A minibinder against the toxin ParE1/3/4

A lysine stands where an exposed strand of the Microcella toxin ParE1/3/4 gives way to a helix, offering both a positive charge and a greasy stem. Beside it lies a hydrophobic patch bordered by charged side chains. A 75-residue minibinder is modelled against this site. All structures and effects on binding here are computed estimates, not measurements.

Target sequence: MSGAGRLLRVAAEAKDDLRQLLEWSGTSYGPGARDDYEELIEQAIMALLANPEVQGSRRRDELSRGVRSFHLRGVLRRTVSDPRHALYFRYDDRTLTLLRVLHERQDPRL

Starting binder: MELSEEKKKKVESLDALADALGVEIREVNVKGDIEIELNGKPVTAKSLQKLPKEQAIRIISLIVRAGELLEKINQ

The binder's second strand pairs with target Leu8 and Val10, the preceding loop hydrogen-bonds to that lysine, Lys15, and the third helix lies across the target's helices. Every mutation is in the binder, and each mutant is made from and compared with the best design so far.

Glutamate 37 to valine is predicted to bind more weakly. The glutamate, on the pairing strand, packs against target Leu7. Valine suits strands but has less reach, which may matter here; the mutant has no reliable placement.

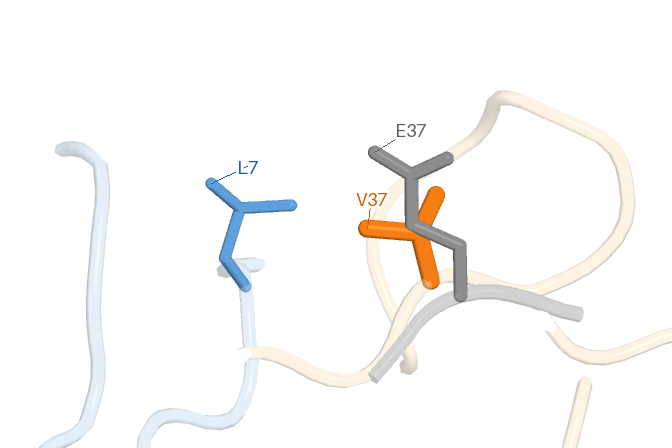
Glutamate 37 to valine near target Leu7, with the old side chain gray, the new one orange and target residues blue. Throughout, dashed lines are the polar contacts of just the one model drawn; only those that persist from model to model count as bonds in the text.

Isoleucine 36 to valine with leucine 70 to alanine seems to hurt predicted binding. Ile36 pairs with and packs on target Leu8, while Leu70, in the third helix, only grazes target Lys15. Both mutations remove hydrophobic bulk, and the docking becomes uncertain.

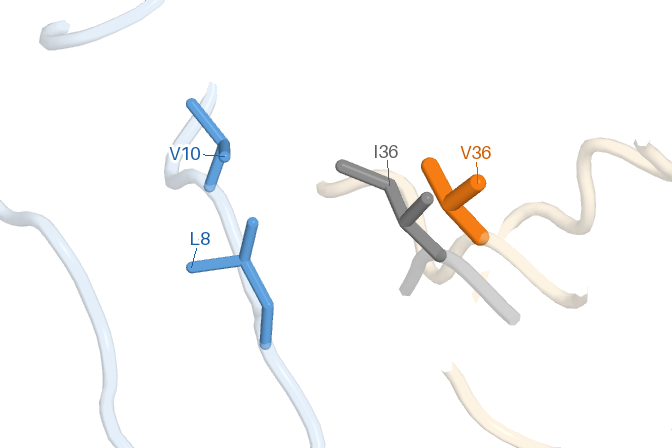
Isoleucine 36 to valine beside target Leu8 and Val10.

Glutamate 71 to histidine is probably tighter in the model. The glutamate, late in the third helix, sits near the like charge of target Asp16. Histidine makes no steady contact and binder Thr44 leaves target Gly5, so the gain plausibly comes from relieved repulsion. This mutation is kept.

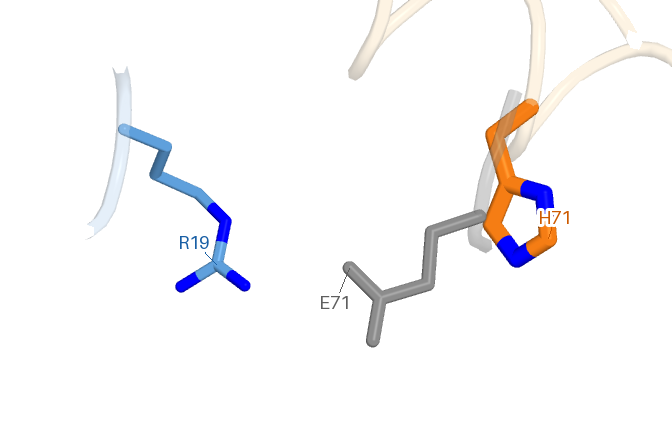
Glutamate 71 to histidine near target Arg19.

Aspartate 33 to valine with isoleucine 60 to methionine greatly reduces predicted binding. Asp33, in the loop, hydrogen-bonds to the backbone of target Ala12, which a valine side chain cannot do. Ile60, in the third helix, packs on target Leu18 and Ile41. No dependable pose remains, and either mutation could be responsible.

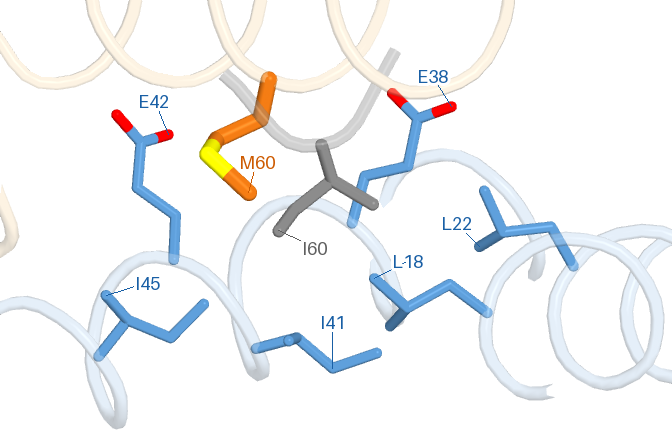
Isoleucine 60 to methionine, overlaid on the earlier pose, near target Leu18 and Ile41.

With lysine 53 to glutamate, alanine 56 to phenylalanine, isoleucine 60 to glycine and serine 61 to glutamate, computed affinity falls sharply. On this helix, Lys53 forms a salt bridge with target Glu39 and Ser61 hydrogen-bonds to target Glu38; Ala56 has no steady partner. Putting acids opposite acids while removing the Ile60 side chain may explain why no clear complex emerges.

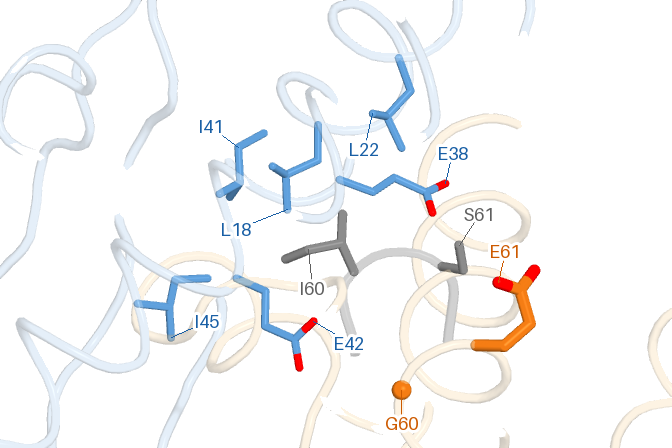
Isoleucine 60 to glycine and serine 61 to glutamate, overlaid on the earlier pose, near target Glu38 and Ile41.

Isoleucine 57 to methionine with serine 61 to glycine is predicted to bind far more strongly. Where isoleucine only brushes target Glu42, the longer methionine packs on it and Gln43. Glycine gives up the hydrogen bond to target Glu38, perhaps letting the helix resettle. The pose shifts: binder Asp33 and Thr44 gain packing along the target's strand and preceding loop, while Val43, Leu48 and Val64 lose some. Both mutations carry forward.

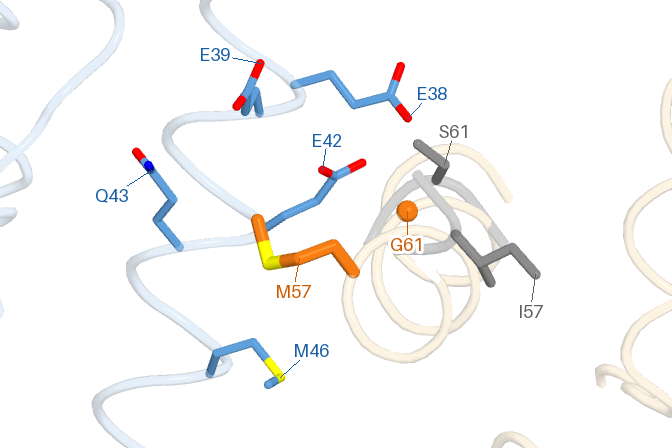
Isoleucine 57 to methionine and serine 61 to glycine, with the old binder overlaid on the new pose, near target Glu38, Glu42 and Gln43.

Lysine 31 to glutamate with isoleucine 63 to methionine appears to hurt badly in the prediction. The loop loses its salt bridge to target Glu13, while helical position 63 packs on target Leu8 and Val10 with either side chain. The charge reversal is the more visible suspect, though it is not tested alone.

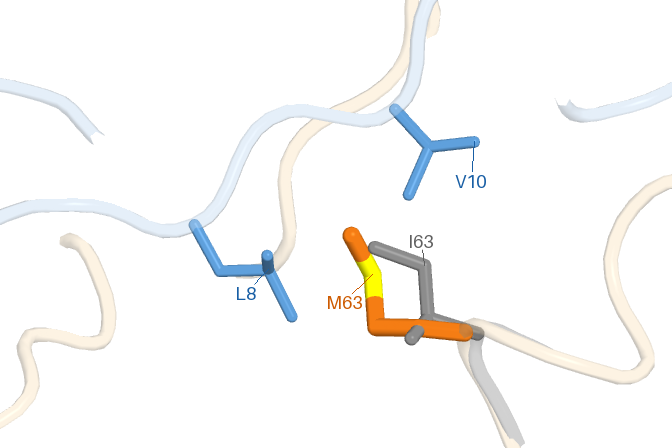
Isoleucine 63 to methionine against target Leu8 and Val10.

Alanine 45 to tryptophan with glutamate 68 to glycine is probably much looser, with no settled pose in the model. Ala45, in the second helix, makes a backbone hydrogen bond with target Arg6 and packs on Leu49, where an indole may not fit. Glycine removes the third helix's salt bridge to target Arg34 and packing on Arg19.

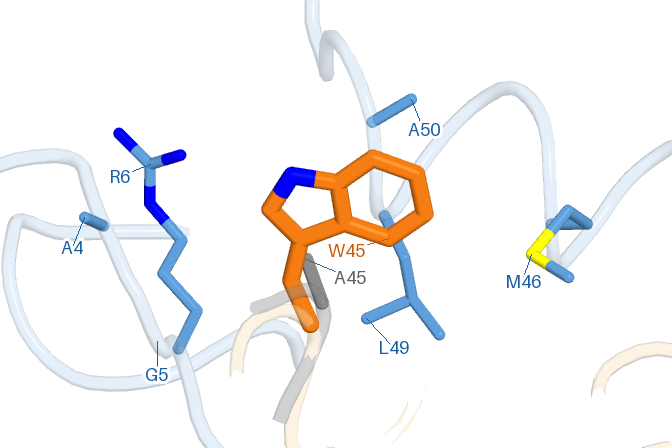
Alanine 45 to tryptophan near target Arg6 and Leu49.

Aspartate 33 to phenylalanine with glycine 67 to leucine greatly weakens predicted engagement. Phenylalanine cannot replace the aspartate's hydrogen bond, and leucine adds bulk where the third helix skims target Lys15 and Arg19. Either could account for the uncertain docking.

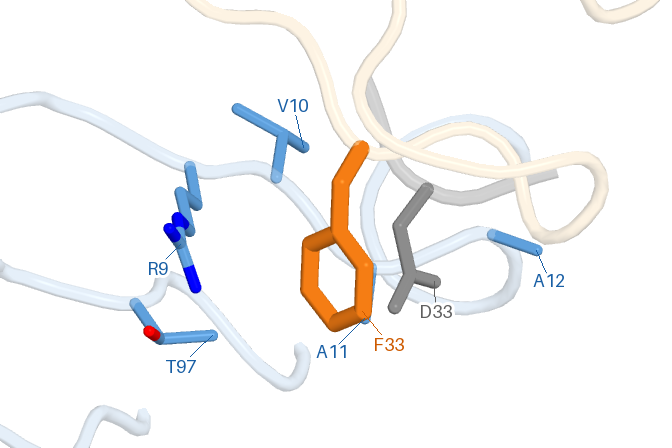
Aspartate 33 to phenylalanine near target Arg9, Ala11 and Ala12.

With valine 28 to leucine and aspartate 33 to glutamate, computed affinity drops steeply and the pose is unresolved. Both loop residues pack on target Arg9 beforehand. The mutations preserve chemistry but add a carbon each, suggesting that length matters here.

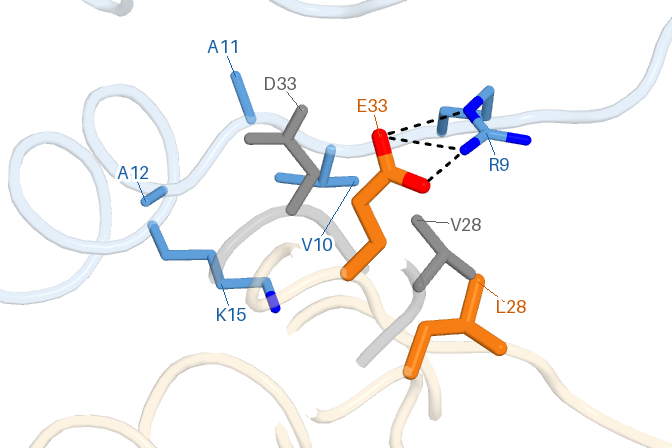
Aspartate 33 to glutamate and valine 28 to leucine near target Arg9 and Ala12.

Aspartate 33 to glutamate with glutamate 35 to aspartate is expected to bind far more weakly. Glu35, on the strand, packs on target Leu7 and forms a salt bridge with Arg9. Charge is unchanged, yet no convincing pose survives, so the placement of each carboxylate may be what counts.

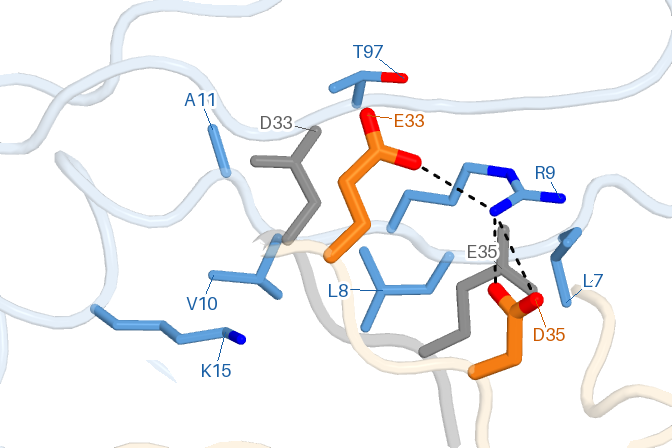
Aspartate 33 to glutamate and glutamate 35 to aspartate along target Leu7, Arg9 and Ala11.

Glutamate 27 to tyrosine with glycine 32 to leucine seems very harmful to modelled binding. Glu27, on the first strand, lightly touches target Lys15, and the backbone of Gly32 hydrogen-bonds to it. Docking becomes unreliable, possibly because the loop needs a conformation that favors glycine.

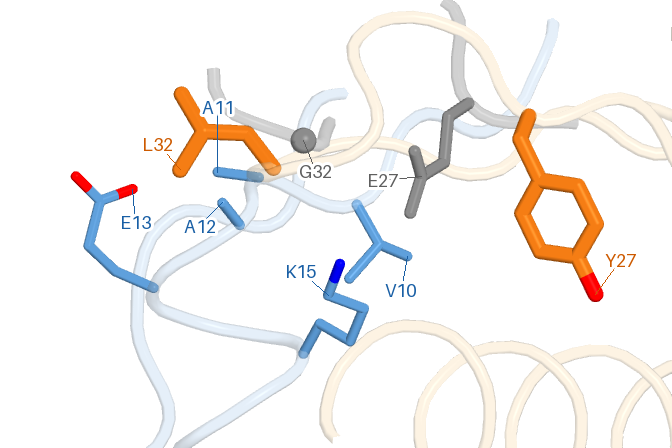
Glycine 32 to leucine and glutamate 27 to tyrosine, overlaid on the earlier pose, near target Glu13 and Lys15.

Lysine 31 to asparagine, glycine 32 to alanine, glutamate 35 to tryptophan and alanine 45 to valine together give a much looser prediction. They remove the charges that pair with target Glu13 and Arg9, stiffen the loop and add bulk beside target Leu49. With no trustworthy pose, the causes cannot be separated.

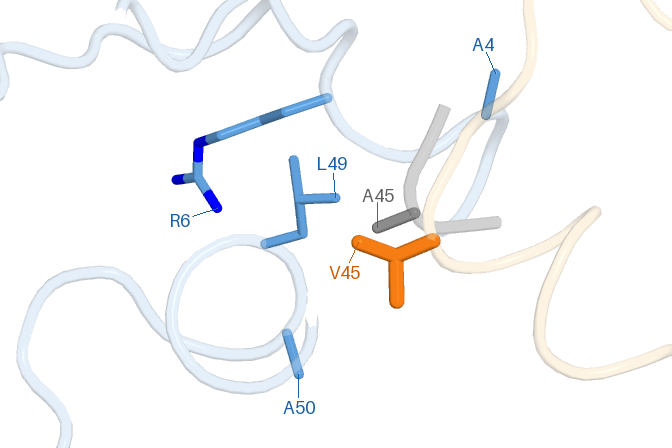
Alanine 45 to valine near target Arg6 and Leu49.

Leucine 17 to glutamate, valine 64 to isoleucine, glycine 67 to alanine and histidine 71 to serine together improve predicted engagement. Along the third helix, Ile64 extends the valine's contact with target Ile41 to Glu38, Glu42 and Ile45, and Ala67 turns a glancing touch into packing on target Lys15. Where histidine skims target Arg19, serine packs on it and Lys15 and hydrogen-bonds to Asp16. Position 17, in the first helix, has no steady contact either way. Small adjustments seem to tighten the fit, and all four are kept.

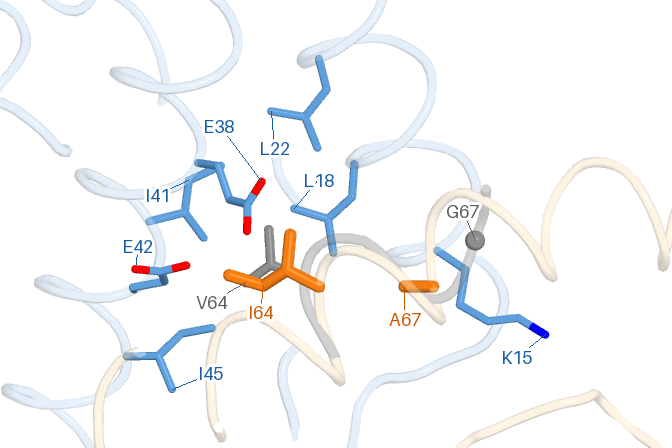
Valine 64 to isoleucine and glycine 67 to alanine near target Lys15, Ile41 and Ile45.

With alanine 56 to glutamate and arginine 65 to leucine, computed affinity is much worse. Position 56 still packs on target Met46, though now with a charged group. Leucine loses the arginine's packing and salt bridge with target Glu38, a plausible cause. Binder Lys53 gains target Met46, but Lys46 loses a backbone bond to target Ala4 and Met57 leaves target Gln43.

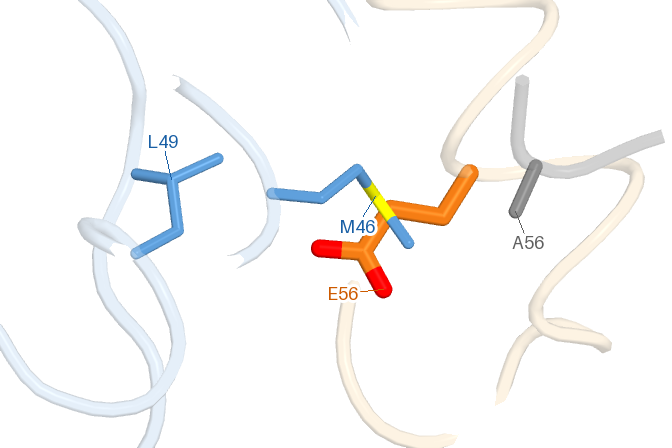
Alanine 56 to glutamate near target Met46 and Leu49.

Aspartate 33 to isoleucine, valine 43 to tryptophan, serine 71 to glutamine and glutamine 75 to histidine are together predicted to bind far more weakly. They replace the side chains that hydrogen-bond to target Ala12 and Asp16, a likely cost. Val43, in a loop, only brushes the target's strand, and terminal Gln75 grazes target Arg19. The mutant finds no definite placement.

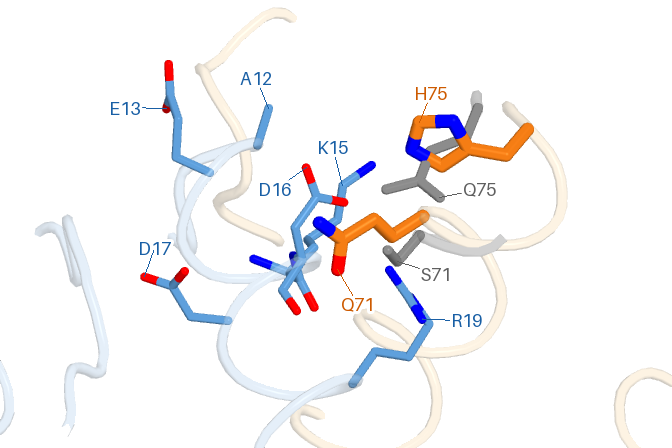
Serine 71 to glutamine and glutamine 75 to histidine, overlaid on the earlier pose, near target Asp16 and Arg19.

Lysine 7 to glutamine with glutamine 49 to lysine seems to help predicted binding. These positions, in the first and second helices, make no steady target contact before or after. Elsewhere, binder Lys72 gains a salt bridge to target Glu23 and Ile64 loses target Glu38, but the contacts do not explain how the mutations act. Both carry forward.

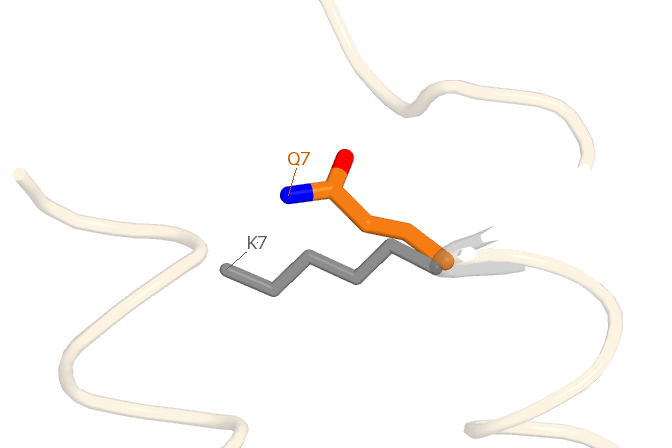
Lysine 7 to glutamine, with no target residue close enough to draw.

Valine 28 to alanine, alanine 67 to glycine, glutamate 68 to aspartate and glutamine 75 to arginine are probably far looser, leaving no credible modelled pose. Val28 only skims target Arg9, but glycine removes packing on target Lys15, and aspartate may fall short of target Arg34 and Leu22. Arginine puts a like charge where Gln75 hydrogen-bonds to target Arg19.

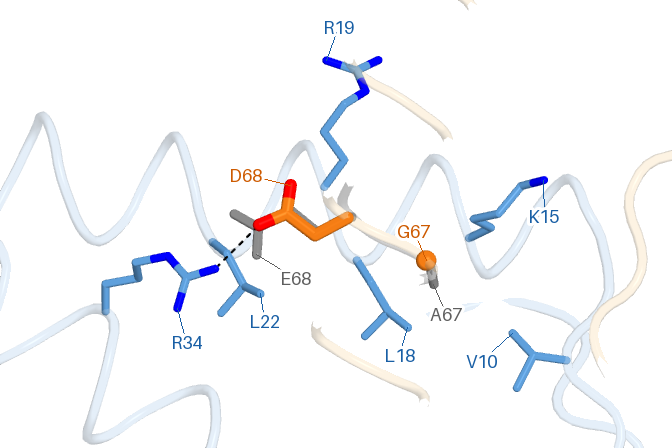
Glutamate 68 to aspartate and alanine 67 to glycine near target Lys15, Leu22 and Arg34.

The best design overall is the mutant that adds Gln7 and Lys49, retaining Glu17, Met57, Gly61, Ile64, Ala67 and Ser71. It has a confidently modelled interface and is predicted to bind far better than the start.

Final binder: MELSEEQKKKVESLDAEADALGVEIREVNVKGDIEIELNGKPVTAKSLKKLPKEQAMRIIGLIIRAAELLSKINQ

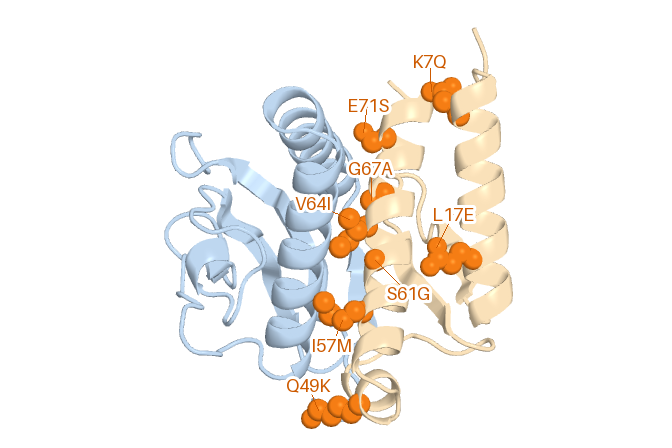
The final complex, with the target pale blue, the binder pale orange and side chains that differ from the start as orange spheres.

The predictions favor a binder that pairs a strand with the target's and lays a helix over the neighboring hydrophobic patch. On the strand side, binder Ile34 pairs with target Val10, Glu35 meets target Arg9, and Gly32 and Asp33 hydrogen-bond to target Lys15 and Ala12. On the helix, they favor aliphatic side chains at binder positions 60, 63 and 64, against target Leu8, Val10, Ile41, Ile45 and Met46, with Met57 beside a small residue at 61. Small Ala67 and Ser71 suit the approach to target Lys15 and Asp16. Around the rim, binder Arg65, Glu68 and Lys72 complement target Glu38, Arg34 and Glu23.

The predictions disfavor acids facing the target's acids, added bulk at binder positions 32 and 45, shortened acids at 35 and 68, trimming at 36 and 37, and replacement of Asp33. Only the mutations at 37 and the histidine at 71 are tested alone, so most of these preferences are inferences from combinations.